# Designing a nanobody against Q9FT69

The target is a segment of the protein with UniProt accession Q9FT69. The nanobody's site on it spans a helix, a short neighbouring strand, and the loops and helical turns just beyond.

Target sequence: LSTWVAHKDCLVLAATGSGKSLCFQIPALLTGKVVVVISPLISLMHDQCLKLSRHKVSACFLGSGQLDNCIEEKAMQGMYQIIYVCPETVVRLIKPLQKLAKTHGIALFAIDEAHCVSKWGHDFRPHYRKLSVLRENFCASNLEFLEYDVPIMALTATATVNVQEDILESLHLSKET

Starting nanobody: QLQLVETGGGLVKPGGSLRLSCVVSGFTFSHYAMAWVRQAPGKELEWVSGISPSGGRIYYKDSVKGRFTISTDNAKNTLYLQMSSLKPEDTAVYYCARYSRDWSYTMFDYWGQGTQVTVSS

The predicted pose of the binder on its target:
Amino acid sequence: LSTWVAHKDCLVLAATGSGKSLCFQIPALLTGKVVVVISPLISLMHDQCLKLSRHKVSACFLGSGQLDNCIEEKAMQGMYQIIYVCPETVVRLIKPLQKLAKTHGIALFAIDEAHCVSKWGHDFRPHYRKLSVLRENFCASNLEFLEYDVPIMALTATATVNVQEDILESLHLSKET
Amino acid sequence: QLQLVETGGGLVKPGGSLRLSCVVSGFTFSHYAMAWVRQAPGKELEWVSGISPSGGRIYYKDSVKGRFTISTDNAKNTLYLQMSSLKPEDTAVYYCARYSRDWSYTMFDYWGQGTQVTVSS
């Protein structure tokens, strides 16, 4: 958590059930800014939104599995503190997310199940390799209104050294973890 | 008064089948998306399946896909979950729930009381 306070990227290695989702949920609560979470599975996004709803935190998910067509528009208007998105959907939404960053602020991008980026891992998902666009499109050099790059937090429960290196390289993350 | 009432739970052997029903009253059933959510003993709530108001969009948790079928009968204001090839891991209290139209407040705004499904040899 101290790394995102310093406006830097990080890789979080934490066991399933150890509370690793708090690593990105707390920044949303502390800053009042939006946190965008990339997640690979509809059921994971449903379960997280349900849990947050029971704790009175406004959250939604976007992409495959969303049954309400109006949720995306509301999310881009800043109605939700935490927005879960599928990898392919976040790539489509880069421009609206830049506007959201300007109007309401984005505290960080959390890439959950980050091992999915690696062909060396057990759960490779090709759309995860496109997520380097987050660094490219949310850096202070490209967006005048940003004082600092929007931090990228990659999270995974397990990763070998090869997978960790692939995560850092593929997502263009800083070496400070 | 708005109500969601689940029935159809019970004890079944592995590989068996059950059909859960959720009869709704107090709102226009065809205007809301609906879901089945379950809770195993000592575990968190777990989304199982969701269906759009029209029935045209249906989604499942991967672990139940191909084994469970969600459906609606708008004439009877009833949501169904047909469960087949049941496994001990499916043991849980199953709730029907209505998706809110305002997720900034809550994700599911009304819940049934739940029906117990036990899969045991």
């Amino acid at each position: 958590l101290s790394t995102w306070v310093a406006h830097k990227d990080c890789l979080v290695l934490a066991a399933t059930g150890s509370g690793k989702s708090l690593c990105f949920q707390i920044p949303a609560l502390l800053t009042g800014k939006v946190v965008v979470v990339i997640s690979p599975l509809i059921s994971l996004m449903h379960d997280q939104c349900l849990k947050l709803s029971r704790h009175k935190v406004s959250a939604c998910f976007l992409g495959s599995g969303q049954l309400d067509n109006c949720i995306e528009e509301k999310a881009m208007q800043g109605m939700y503190q935490i927005i879960y998105v599928c990898p392919e959907t976040v790539v489509r939404l880069i421009k609206p997310l830049q506007k959201l960053a300007k109007t309401h602020g984005i505290a960080l991008f959390a890439i959950d199940e980050a091992h999915c980026v690696s062909k060396w891992g057990h759960d490779f998902r090709p759309h995860y390799r496109k997520l380097s666009v987050l660094r490219e499109n949310f850096c202070a050099s490209n967006l005048e209104f940003l004082e600092y790059d929007v931090p990228i937090m990659a999270l995974t429960a397990t990763a070998t050294v090869n997978v960790q290196e692939d995560i850092l390289e593929s997502l263009h993350l800083s070496k400070e973890t | 008064q708005l109500q969601l009432v689940e029935t159809g739970g019970g004890l079944v052997k592995p590989g068996g089948s059950l059909r859960l029903s959720c009869v709704v009253s107090g709102f226009t059933f065809s205007h809301y998306a609906m879901a089945w959510v379950r809770q195993a003993p000592g575990k968190e709530l777990e989304w199982v399946s969701g269906i759009s108001p029209s029935g045209g969009r249906i989604y499942y948790k991967d672990s139940v896909k191909g084994r469970f079928t969600i459906s609606t009968d708008n004439a009877k204001n009833t949501l169904y979950l047909q469960m087949s090839s049941l496994k001990p891991e499916d043991t849980a209290v199953y709730y029907c729930a209505r998706y809110s139209r305002d997720w900034s407040y809550t994700m599911f705004d009304y819940w049934g009381q739940g029906t117990q499904v036990t899969v045991s040899s």

Every structure and binding effect described here is computed rather than measured. Residues are numbered sequentially along each chain, with no antibody scheme, and substitutions are always in the binder.

1. S104T and Y105E change two CDR3 residues: S104 grazes target S58, M79 and Y80, and Y105 grazes target S53. Would you expect the pair to loosen the binder's modelled hold? Prediction: yes, slightly. T104 now packs against target M79 and Y80, while E105 still only brushes S53. These contacts don't explain the loss, and the starting nanobody remains the working design.

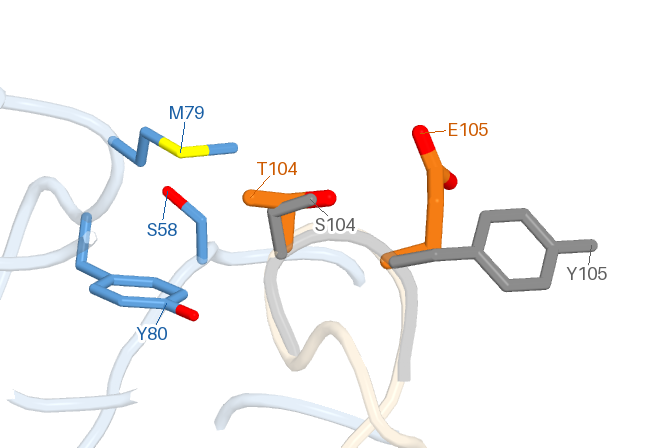
S104T and Y105E near target S58, M79 and Y80, with old side chains gray, new ones orange and target residues blue. Throughout, dashed lines are the polar contacts of just the one model drawn; the description keeps to bonds found in a majority of the models.

2. Y59N replaces a CDR2 tyrosine lying against target I42, G65 and L67. M107Y replaces a CDR3 methionine nestled among target H46, C49 and L50, with a backbone hydrogen bond to S53. Does this design strengthen or weaken the complex? Prediction: it weakens it. Neither new residue can be placed reliably. Losing the ring at 59, forcing a rigid one into 107, or both could be responsible.

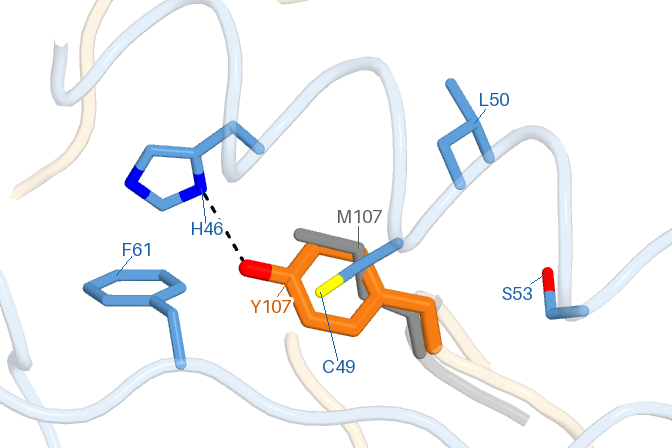
M107Y with target H46, C49, L50, S53 and F61.

3. S104T returns alongside Y105K, again replacing residues that skim target S58, M79, Y80 and S53. With this pair, is binding tightened or loosened? Prediction: slightly tightened, by the look of it. T104 again rests on target M79 and Y80, and K105 hardly reaches S53. Only position 105 differs from design 1, so lysine is favored over glutamate there, though its contacts don't show why. This becomes the working design.

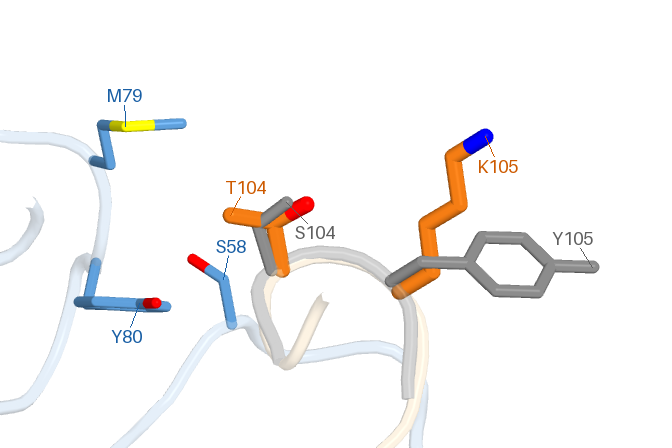
S104T and Y105K with target S58, M79 and Y80.

4. A33P alters a CDR1 alanine that sits against target L67. If we swap in this variant, does the binder hold on any differently? Prediction: not really. Proline covers the same leucine, and binder R57 picks up a hydrogen bond to its backbone. One small nonpolar side chain seems to serve about as well as the other, so alanine stays.

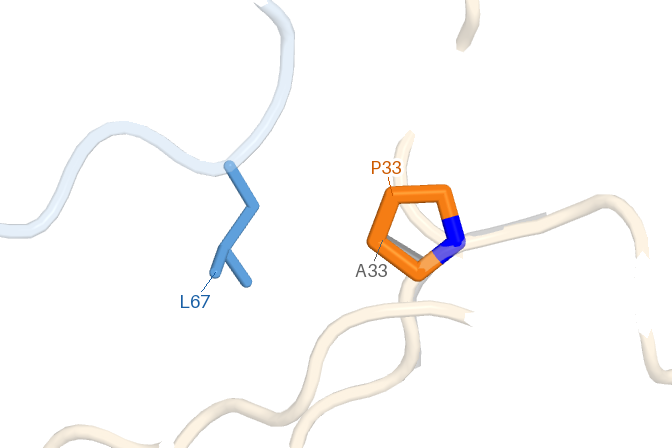
A33P beside target L67.

5. R101K, K105R and T106S are conservative CDR3 substitutions. R101 brushes target D68 and K74, K105 brushes target S53, and T106 hydrogen-bonds to that serine. Does this variant bind more tightly than the working design? Prediction: no, less tightly. K101 makes a backbone hydrogen bond with target K74, and binder W103 gains packing on target Q66. However, S106 loses the bond to target S53, and binder R57 loses one to target N69. Those losses may outweigh the gains, but no single substitution can be blamed.

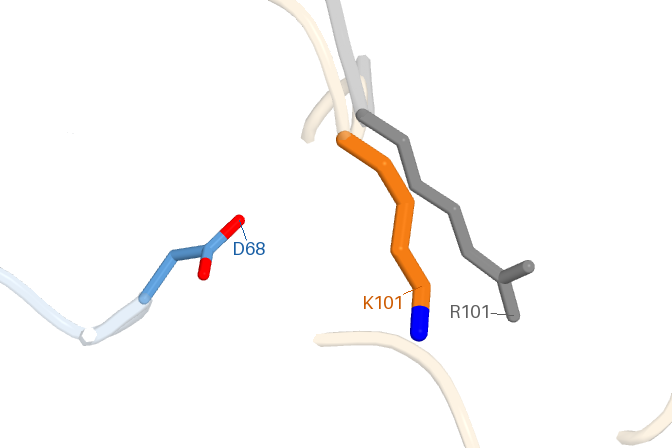
R101K near target D68.

6. R98K and K105R exchange basic residues in CDR3, where R98 has no lasting target contact and K105 only skims target S53. Is the exchange likely to strengthen binding? Prediction: no, it probably weakens it. Neither position gains a contact, although binder W103 again meets target Q66. The interface offers no clear explanation. Arginine at the base of CDR3 often supports the loop's shape, so the cost could be indirect.

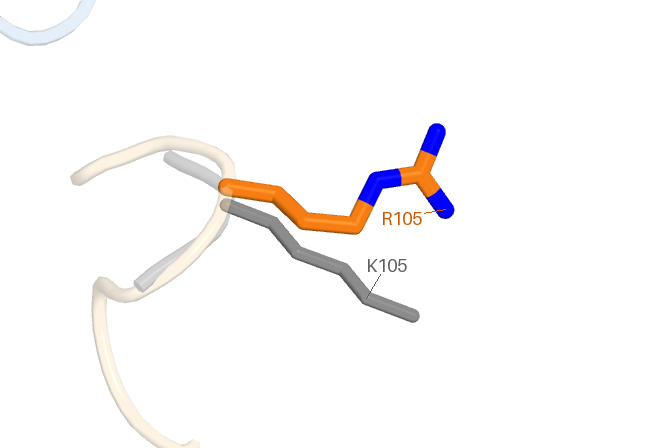
K105R, with no target residue close enough to draw.

7. S52M enlarges a CDR2 serine that just reaches target L67, and F108Y adds a hydroxyl to a CDR3 ring resting on target L50. Would you expect these to loosen the hold? Prediction: yes, by a large margin. The binder no longer has a dependable placement. Methionine may crowd the target loop, or the hydroxyl may be buried without a partner in a greasy patch.

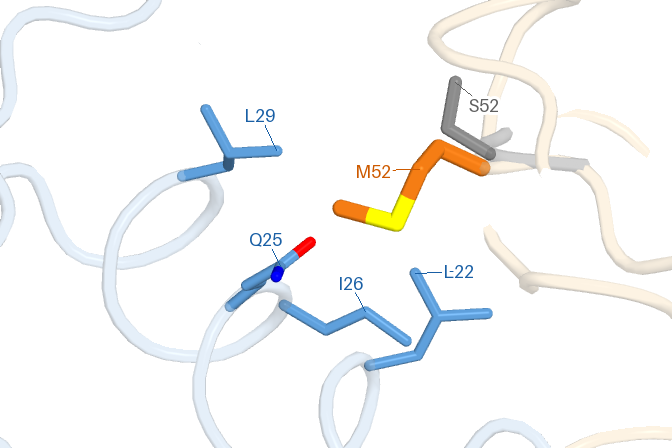
S52M, with the old binder laid onto the new pose and target L22, Q25, I26 and L29 drawn.

8. A33H comes with R101K and K105R. A33 leans on target L67, while the other two lightly touch target D68, K74 and S53. Does the trio strengthen or weaken the complex? Prediction: it weakens it. H33 packs against target L67 and D68, and K101 forms a backbone hydrogen bond with target K74, so added contacts are no guarantee of improvement. K105R is common to designs 5, 6 and 8, which makes it a suspect, though it is never tested alone.

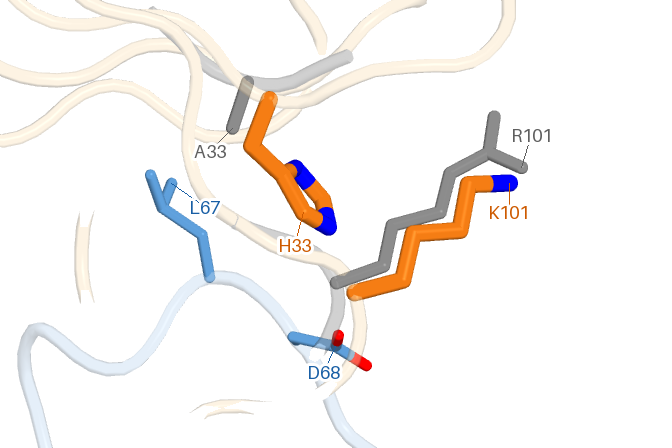
A33H and R101K with target L67 and D68.

9. H31S and A33N in CDR1 join G50S in CDR2. H31 makes no steady contact, A33 rests on target L67, and G50 grazes that leucine. With these three, is binding tightened or loosened? Prediction: tightened, it appears. S31 stays clear, N33 keeps the leucine contact, and S50 brushes target H46 and L67. Nearby, binder R57 gains a hydrogen bond to the target L67 backbone, and binder F108 settles against target H46. In exchange, binder W47 loses its hydrogen bond to H46, and binder Y99 its packing on L67. The benefit may come from this subtle resettling, and all three substitutions enter the working design.

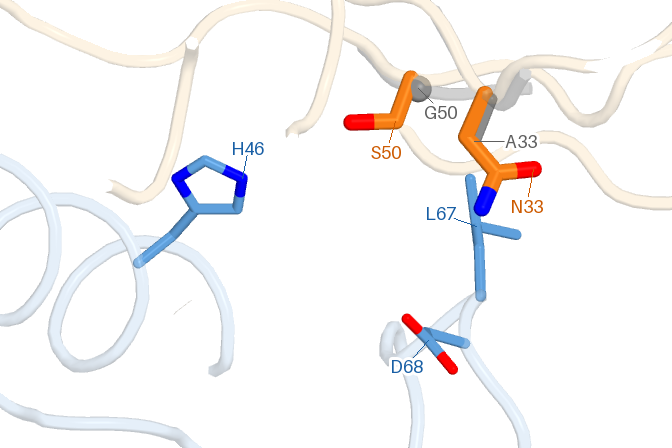
A33N and G50S with target H46, L67 and D68.

10. S31K and R101K are combined with the framework substitutions K61R and K65Q. S31 and K65 have no stable contacts, K61 grazes target S43, and R101 grazes target D68 and K74. If we swap in this variant, does the hold change? Prediction: yes, it holds on slightly better. R61 packs against target S43 and forms a salt bridge with D47, while the other positions gain nothing. Arginine's broad, charged tip suits a carboxylate, making it a plausible but unisolated cause. All four are carried forward.

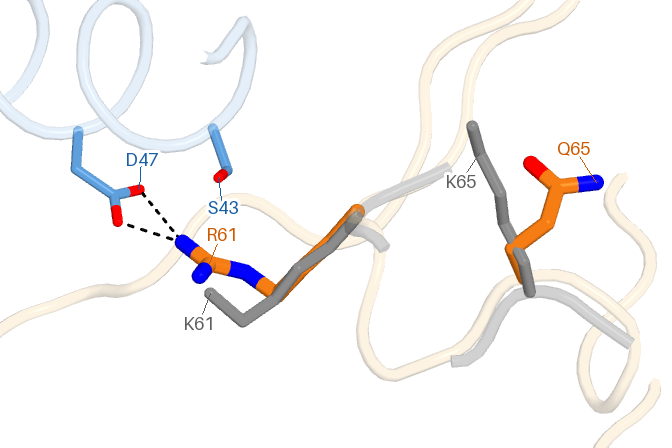
K61R and K65Q with target S43 and D47.

11. K31Y in CDR1 and S54K in CDR2 replace residues with no persistent target contact. Does this variant bind more tightly than the working design? Prediction: no, about as tightly. Neither new side chain engages the target, which probably explains the indifference, and neither is kept.

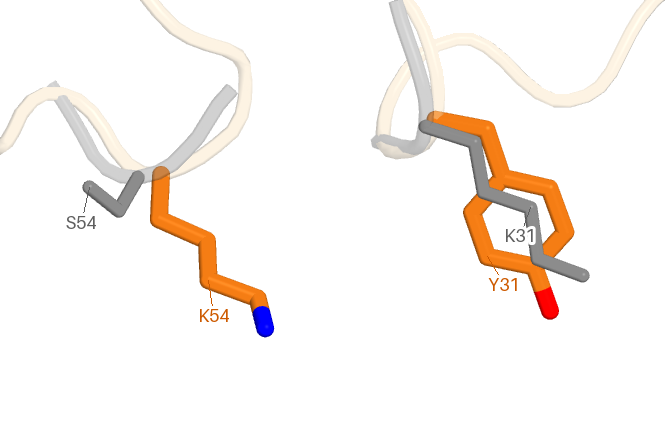
K31Y and S54K, with no target residue close enough to draw.

12. K31S and S54K change the same two noncontacting positions. Is this pair likely to strengthen binding? Prediction: no, it is probably neutral. Both remain off the interface. With K54 present, a small serine and a bulky tyrosine fare alike at 31, suggesting a tolerant position. The working design stands.

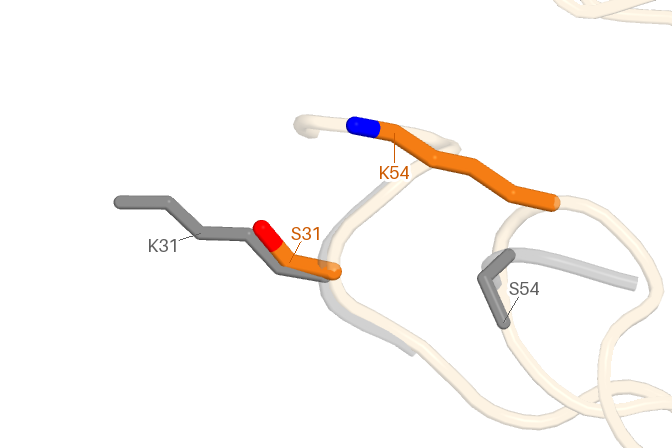
K31S and S54K, with no target residue in drawing range.

13. S52N acts alone on the CDR2 serine at the edge of target L67. Would you expect it to loosen the hold? Prediction: no, the hold is essentially unchanged. N52 touches the leucine just as lightly. Binder Y59 gains packing on target S64 and a hydrogen bond to its backbone, while binder Y99 and F108 stop packing against target H46. These shifts may cancel out, and serine is retained.

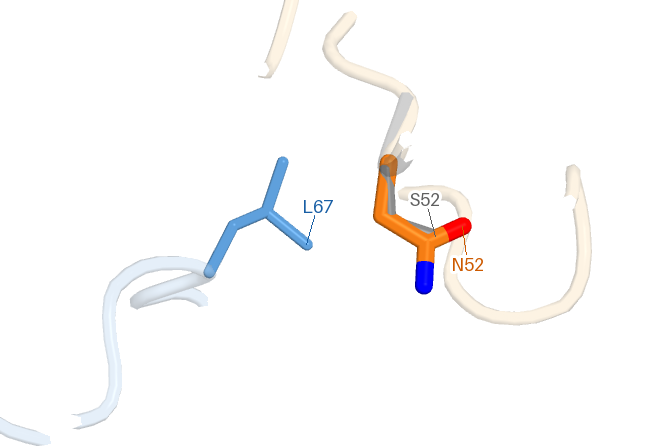
S52N beside target L67.

14. Y99S shortens a CDR3 tyrosine that both lies against target H46 and hydrogen-bonds to it. Does this strengthen or weaken the complex? Prediction: it weakens it. S99 has no steady contact, and binder F108 also loses its packing on the histidine. Serine keeps a hydroxyl but apparently lacks the reach and surface that the ring supplies, so tyrosine stays.

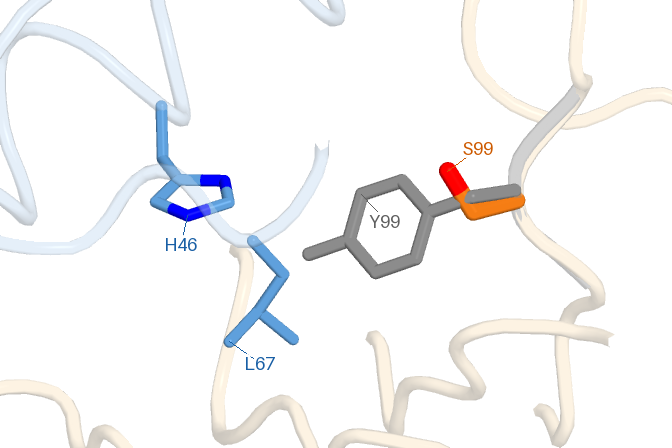
Y99S with target H46 and L67.

The best overall is design 10, which differs from the start by H31K, A33N, G50S, K61R, K65Q, R101K, S104T and Y105K. It is predicted to bind far better than the starting nanobody, with moderate confidence in the modelled interface.

Final sequence: QLQLVETGGGLVKPGGSLRLSCVVSGFTFSKYNMAWVRQAPGKELEWVSSISPSGGRIYYRDSVQGRFTISTDNAKNTLYLQMSSLKPEDTAVYYCARYSKDWTKTMFDYWGQGTQVTVSS

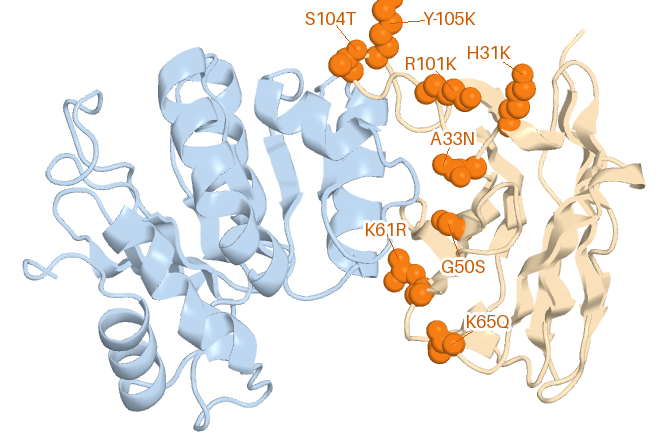
The final complex, with the target pale blue, the binder pale orange and side chains that differ from the start as orange spheres.

The predictions favor a binder that covers the target helix with large hydrophobic side chains. Binder L45, M107, F108 and W111 surround target L50, binder W47 covers target I42, S43 and H46, and binder Y99 offers H46 both a ring and a hydrogen bond. Beside the helix, binder W103 lies against target C60, F61, I71 and Y80, while binder N33, R57 and Y59 gather around target L67. Polar links complete the interface, from binder R57 to target Q66, L67 and N69, and from binder T106 to target S53. Several of these positions are never varied, so their importance rests on contacts alone.

At the margins, the favored designs carry serine at binder position 50, arginine at 61 facing target D47, threonine at 104 against target M79 and Y80, and lysine at 105. Positions 31 and 54 seem to offer little. The predictions argue against serine at 99 and glutamate at 105, and more tentatively against arginine at 105. They also disfavor Y59N with M107Y and, most strongly, S52M with F108Y, both of which alter the hydrophobic cluster around target L50.